# Nanobody mutations against an Amphi-Trp domain-containing protein from Bacillota

Target sequence: MANRNRTNVLVKYKKKMERDQAAVMLQTIATKLKEEGSFTLHQGEQSQIVQPAESVTVEIELEERNGKYEFEFELEWHEGAEKAPLKIE

Starting nanobody (numbered sequentially along the chain, as is the target): QVQLQESGGGLVEAGGSLRLSCLGSGLFSSIPVVGWFRQAPGKEREFVASIILSDGTTNYADSVKGRFTISRDNAKNTVYLQMSSLKPEDTAVYYCAGPPDPLDFVWGQGTQVTVSS

Backbone model:
Amino acid sequence: MANRNRTNVLVKYKKKMERDQAAVMLQTIATKLKEEGSFTLHQGEQSQIVQPAESVTVEIELEERNGKYEFEFELEWHEGAEKAPLKIE
Amino acid sequence: QVQLQESGGGLVEAGGSLRLSCLGSGLFSSIPVVGWFRQAPGKEREFVASIILSDGTTNYADSVKGRFTISRDNAKNTVYLQMSSLKPEDTAVYYCAGPPDPLDFVWGQGTQVTVSS
């Protein structure tokens, strides 16, 4: 039987850039989430739509090891969690 | 499919003013944030200013606050950088950038600004 608990990595991106360019990247994400509720990650000919539920879990982590720092900001949601009880079709 | 074109650079005396333009074509309306960056000879590129096109919210590098103003004309697909009180250390190639999505920045070709003392 296949292992159903495997992590399925849909997009992986790692690139060195100036801090303030990374800040513009974050502004882009925040603006699209606020205005459209979603954004798209393009890599070559592949694309992945990121559409969080209206309610998300936010997890923030700051780590340090031997002078190297890593900051993570995570949004977690479940598929289908955005179904509101008052939705009228 | 977004293309950006800077213009308005040139030679100006210290204390003078210039206005740079960033003209967008193609799917410019898909860009939520436009930023100005600059690169002086022998230095790394640095952030200057950004604007959120939908509501006009701006951010500035400390080195230009009070001297530079970023603005937009959405009807003309144009973002401006009004530079005042120019200093020789403002000499650089100025680039506008607008990421239509987070992983893919679109850059213009750059416009040279030279401030003489």

All structures and binding outcomes here are computed predictions rather than measurements.

## Trial 1: N59D/P102T

Predicted engagement of the target wanes with N59D/P102T, so the starting design remains the baseline. The binder's Pro102, in CDR3, rests against the target's Ile29, Phe39 and Leu41, while Asn59 in CDR2 only grazes the target's Gln27. The variant cannot be placed with confidence. Polar threonine may suit that hydrophobic patch poorly, though the added aspartate could also contribute.

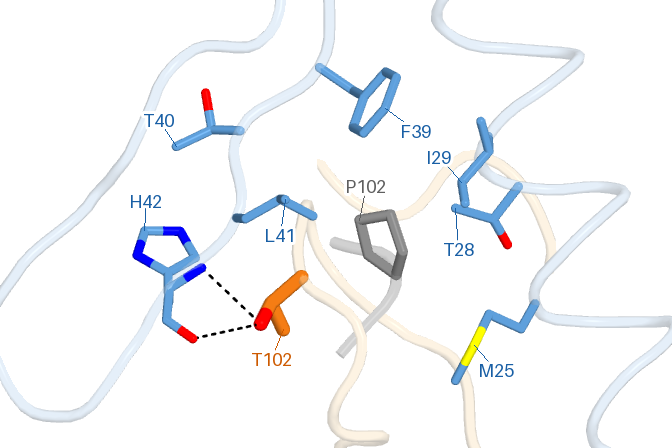
P102T near the target's Ile29, Phe39 and Leu41, with the old side chain gray, the new one orange and target residues blue. Dashes in these pictures mark polar contacts in a single prediction; the text counts only contacts that most of the models share.

## Trial 2: P32D/F105Y

Under P32D/F105Y, interaction with the target is expected to be disfavoured. The binder's Pro32 in CDR1 lies against Thr28, Thr31 and Lys32 of the target helix, and Phe105 in CDR3 covers Gln21, Val24 and Met25 on the same helix. No reliable pose emerges. Both mutations add polar groups at packed positions, where shedding water may be costly.

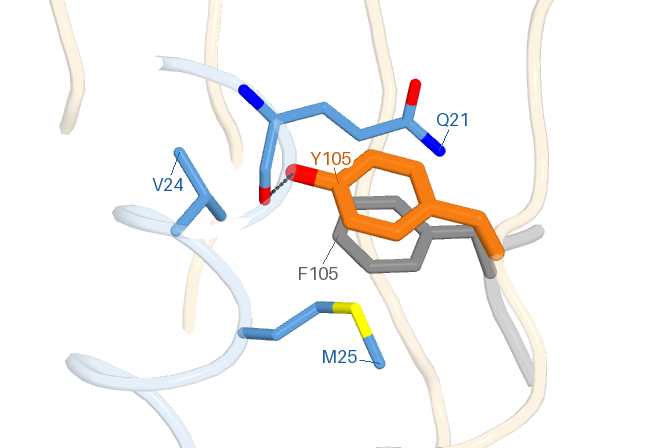
F105Y beside the target's Gln21, Val24 and Met25.

## Trial 3: S54R/F105W

With S54R/F105W, predicted affinity increases, and the pair enters the baseline. In CDR2, Ser54 hydrogen-bonds to the target's Glu35, whereas Arg54 packs against it and forms a salt bridge. Trp105 meets the same target residues as phenylalanine (Gln21, Val24 and Met25) with a broader ring system. Charge pairing and fuller coverage of the helix are both plausible sources of the gain.

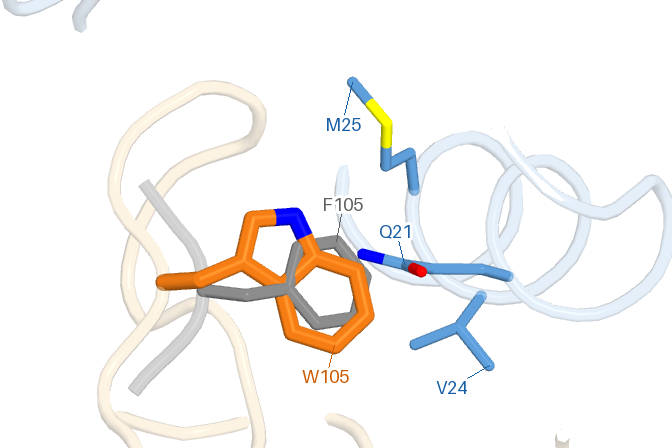
F105W with the target's Gln21, Val24 and Met25.

## Trial 4: D104L/W105F

For D104L/W105F, the predicted verdict is a large loss. The binder's Asp104 sits against the target's His42, and leucine removes its capacity for polar interaction, while position 105 returns to the smaller ring. The resulting pose is too uncertain to interpret. Phe105 is compatible with a pose in the starting design, so the reversion alone may not account for this.

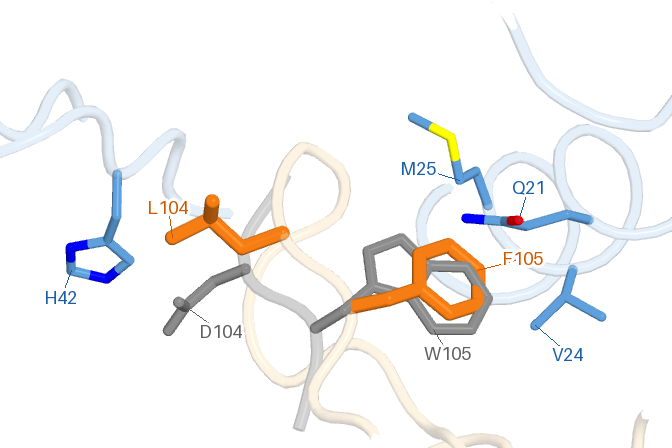
D104L/W105F near the target's His42, Gln21, Val24 and Met25.

## Trial 5: P100I/D101P

When it comes to P100I/D101P, modelled binding gets much worse. In the baseline, the backbone of the binder's Pro100 hydrogen-bonds to the target's Lys32. Its neighbour Asp101 forms a salt bridge with that lysine, hydrogen-bonds to the backbone of the target's Thr40 and packs against His42. The variant has no dependable pose. Proline at 101 offers neither a charge nor a backbone NH, and shifting a proline along CDR3 may also reshape the loop.

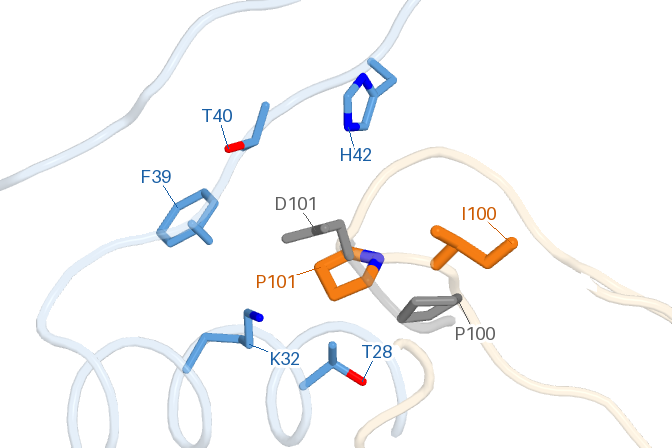
P100I/D101P near the target's Lys32, Thr40 and His42.

## Trial 6: D101E/D104Y

The predicted interaction benefits from D101E/D104Y, and both mutations are carried forward. The binder's Glu101 keeps all of aspartate's interactions with the target, including the Lys32 salt bridge and the bond to the Thr40 backbone. Tyr104 lies against the target's His42, as Asp104 does. The longer acid may reach its partners more comfortably, or the ring may pack better, but the unchanged contacts do not settle the matter.

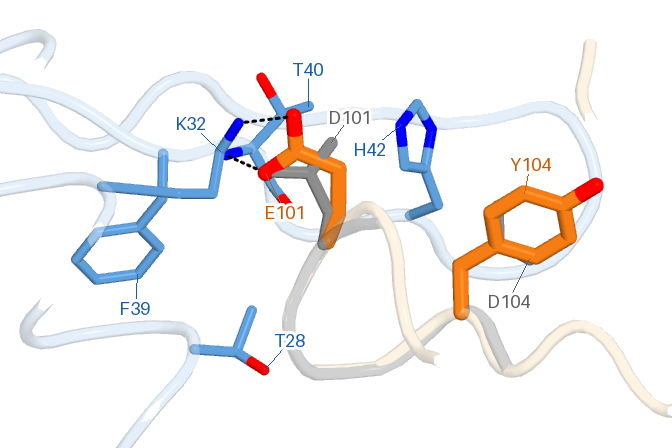
D101E/D104Y with the target's Lys32, Thr40 and His42.

## Trial 7: V33L/P100A

Computed engagement weakens with V33L/P100A. Val33 in CDR1 touches the target's Val24 and Gln27, but leucine retains only Val24. Pro100 now just brushes the target's Thr28 and Lys32, and alanine brushes Lys32 alone.

Elsewhere, the binder's Ser30 gains a hydrogen bond to the target's Glu36, and Pro32 reaches Gln27. However, framework Phe37 loses the target's Gln21, and framework Phe47 loses both its packing on Asp20 and its backbone bond to Glu18. The nanobody appears to tilt, favouring CDR1 at the framework's expense.

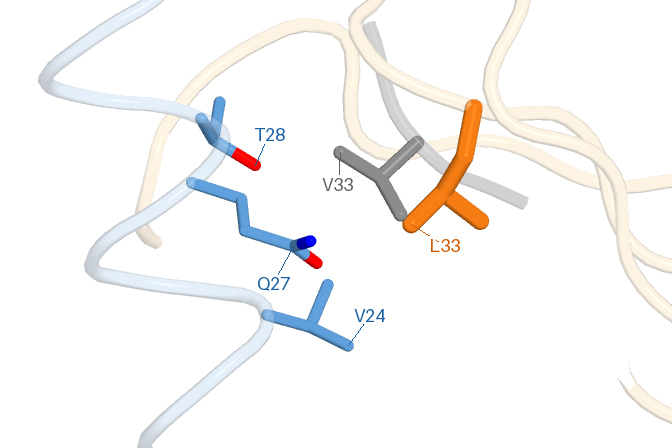
V33L beside the target's Val24, Gln27 and Thr28.

## Trial 8: P99Y/L103V

Under P99Y/L103V, the interaction is predicted to be strongly disfavoured. In CDR3, Tyr99 keeps proline's contacts with the target's Val24 and Thr28. Leu103 packs against the target's Tyr13 and Leu41, and valine adds Met25 and His42 to these. The binder's Val33, Phe47 and Ser50 also gain contacts with the helix. None of this explains the loss, although replacing a proline and adding a β-branched residue could strain the loop.

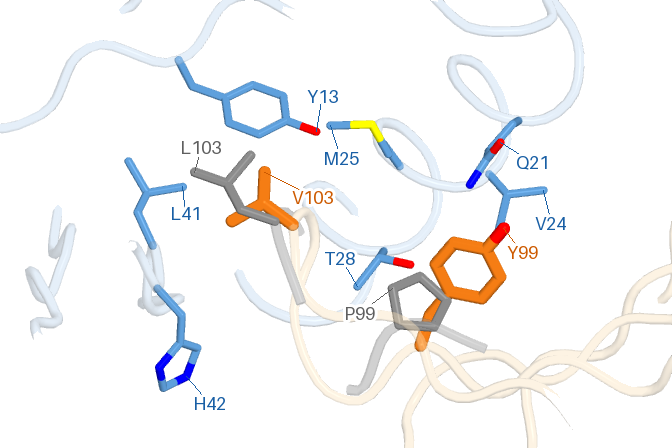
P99Y/L103V among the target's Tyr13, Val24, Met25, Thr28, Leu41 and His42.

## Trial 9: P100W/E101P

With P100W/E101P, affinity will probably fall sharply. A bulky tryptophan replaces the binder's lightly engaged Pro100, and proline removes the acid that links the target's Lys32 and Thr40. No trustworthy pose is found. The resemblance to trial 5 suggests that position 101 needs its carboxylate, though Pro100 is replaced in both trials too.

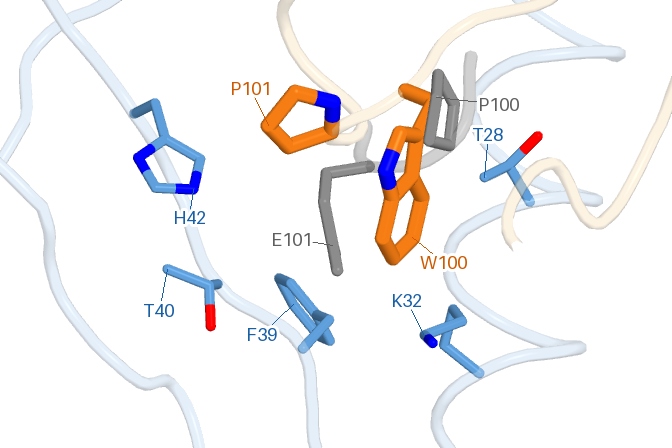
P100W/E101P near the target's Thr28, Lys32, Thr40 and His42.

## Trial 10: S50R/P102N

The computed verdict on S50R/P102N is a large loss. Ser50 in CDR2 has only marginal contact with the target's Val24 and Gln27, and arginine may be too large for that space. Asn102 brings an amide to the position where the binder meets the target's Ile29, Phe39 and Leu41. The pose is unreliable, so neither idea can be checked, but the result echoes the polar substitution at 102 in trial 1.

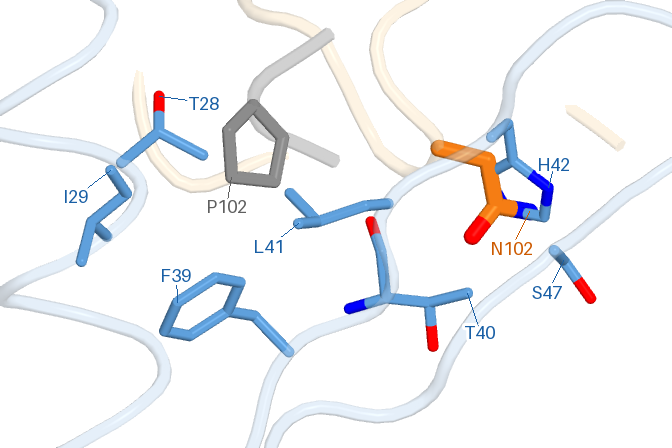
P102N, with the variant overlaid on the earlier design's pose, near the target's Ile29, Phe39 and Leu41.

## Trial 11: R54Y/P102A

As for R54Y/P102A, predicted binding gets worse. The binder's Tyr54 still lies against the target's Glu35 but cannot form arginine's salt bridge. Ala102 holds on to the target's Ile29 and Phe39 and loses Leu41. A small nonpolar residue thus seems able to occupy this patch without filling it as proline does. Either missing interaction could underlie the decline.

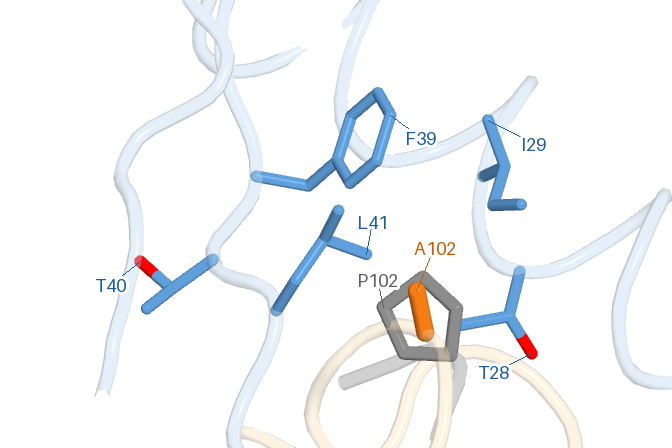
P102A with the target's Ile29, Phe39 and Leu41.

## Trial 12: P100F/L103I

The modelled interaction suffers badly with P100F/L103I. The binder's Phe100 finds no stable partner on the target. Ile103 keeps leucine's contacts with the target's Tyr13 and Leu41 and adds Met25, which Pro99 now touches as well. Meanwhile, the binder's Glu101, itself unmutated, loses both its packing and its salt bridge with the target's Lys32. A shift in CDR3 may have traded that charge pair for less useful packing.

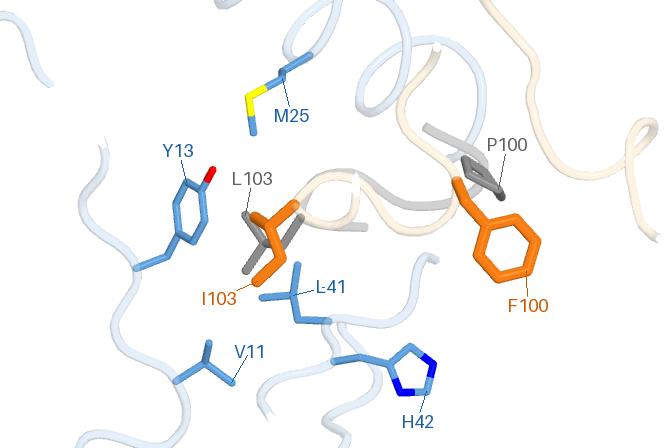
P100F/L103I, with the target's Tyr13, Met25 and Leu41 shown.

## Trial 13: I52H/Y104D

Predicted engagement intensifies with I52H/Y104D, which becomes the baseline. Ile52 in CDR2 hardly reaches the target's Gln27, whereas histidine packs against the target's Thr31 and hydrogen-bonds to it. The restored Asp104 keeps tyrosine's contact with the target's His42 and adds a hydrogen bond. Both mutations give a polar target side chain a polar partner, which probably helps. The result also suggests that the tyrosine from trial 6 is dispensable.

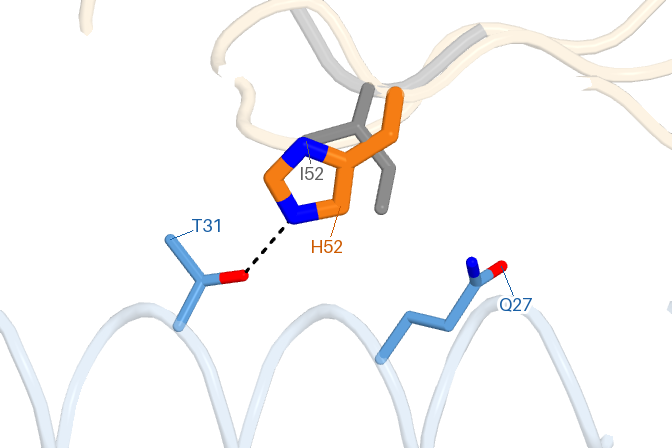
I52H beside the target's Gln27 and Thr31.

## Trial 14: P100K/D104Q

Under P100K/D104Q, the interaction is expected to be essentially unaffected, and the baseline stays as it is. The binder's Lys100 makes a backbone hydrogen bond to the target's Lys32, which Pro100 only skims. Gln104 remains against the target's His42 but gives up aspartate's hydrogen bond. The two effects may cancel, or both may be small. Proline at 100 is evidently not a strict requirement.

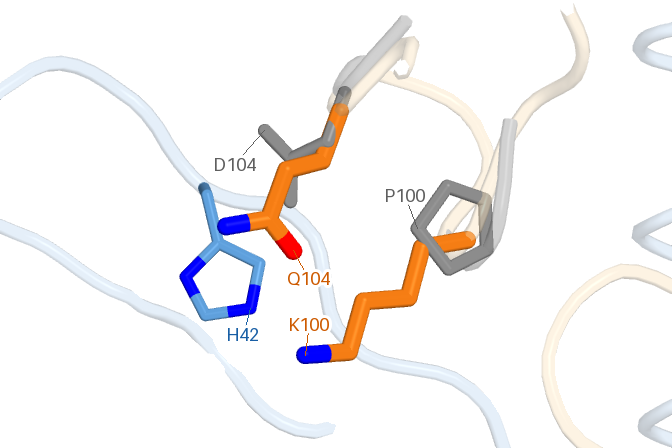
P100K/D104Q, with the target's His42 shown.

## Trial 15: L103I/W105F

With L103I/W105F, predicted affinity drops steeply. The binder's Ile103 again adds the target's Met25 to Tyr13 and Leu41, and Phe105 meets Gln21, Val24 and Met25 just as tryptophan does. The contacts alone do not account for the drop. Taken with trials 4, 8 and 12, it hints that β-branching at 103 fits poorly and that the larger ring at 105 matters, though neither is tested alone.

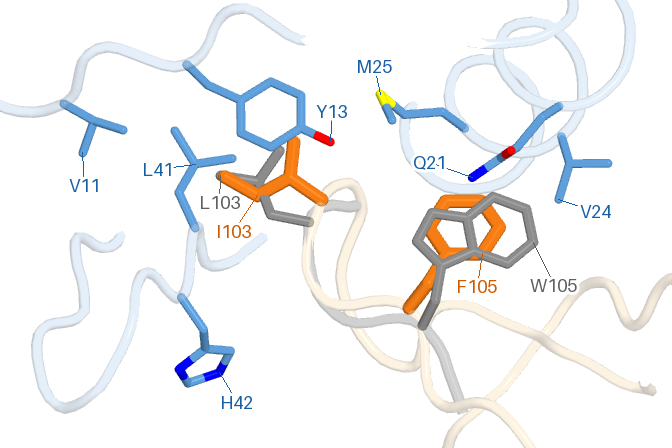
L103I/W105F among the target's Tyr13, Gln21, Val24, Met25 and Leu41.

## Trial 16: R54N/L103S

For R54N/L103S, the predicted verdict is a large loss. The binder's Asn54 hydrogen-bonds to the target's Glu35 in place of arginine's salt bridge and packing. Ser103 keeps the target's Tyr13 and bonds to the backbone of His42, but no longer reaches Leu41. The new hydrogen bonds appear to be poor compensation for a charge pair and a hydrophobic contact.

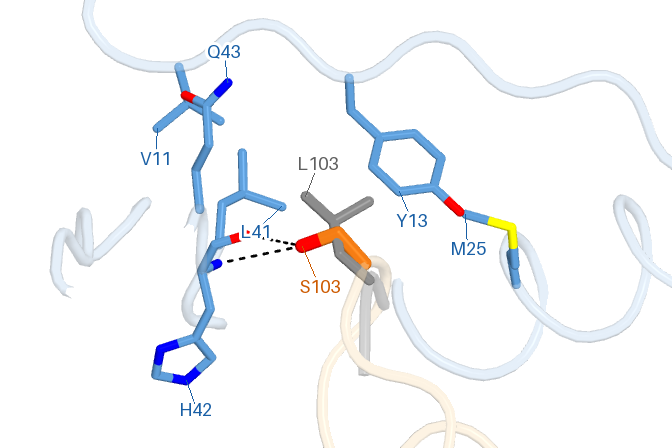
L103S near the target's Tyr13, Leu41 and His42.

## The final design and what the predictions favor

The best design is the baseline from trial 13, which carries I52H/S54R/D101E/F105W. It has a confidently modelled interface and is predicted to bind far better than the starting nanobody.

Final sequence: QVQLQESGGGLVEAGGSLRLSCLGSGLFSSIPVVGWFRQAPGKEREFVASIHLRDGTTNYADSVKGRFTISRDNAKNTVYLQMSSLKPEDTAVYYCAGPPEPLDWVWGQGTQVTVSS

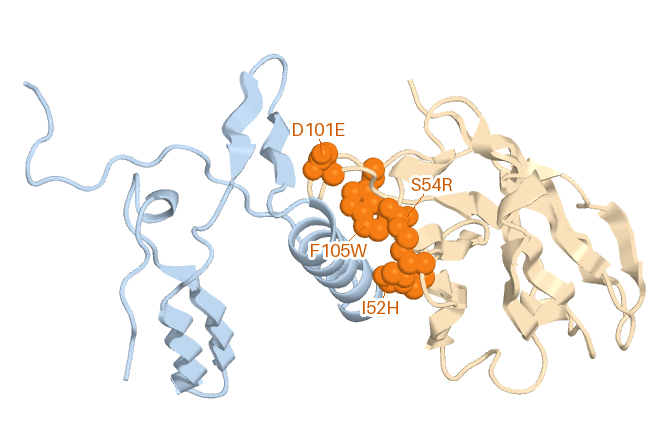
The final complex, with the target pale blue, the binder pale orange and side chains that differ from the start as orange spheres.

The predictions favor a binder whose CDR3 spans the target's helix and neighbouring strand with closely fitted nonpolar residues. That means Pro102 against Ile29, Phe39 and Leu41, Leu103 against Tyr13 and Leu41, Trp105 over Gln21, Val24 and Met25, and Pro99 on Val24 and Thr28. The binder's compact Pro32 and Val33 and its framework Phe37 and Phe47 complete the coverage of the helix.

Around this core, they favor matched polar partners: an acid at binder position 101 for the target's Lys32 and Thr40 backbone, arginine at 54 for Glu35, and histidine at 52 for Thr31. Position 104 is more permissive, with aspartate, tyrosine and glutamine all able to sit against the target's His42.

The changes to avoid are polar or smaller residues at 102, β-branched or small polar residues at 103, proline at 101, bulky hydrophobic residues at 100, and loss of Arg54 or Trp105. Every trial pairs its mutations, so each of these preferences is an inference. Extra contacts alone are a poor guide, since several variants gain them and are still predicted to bind much less well.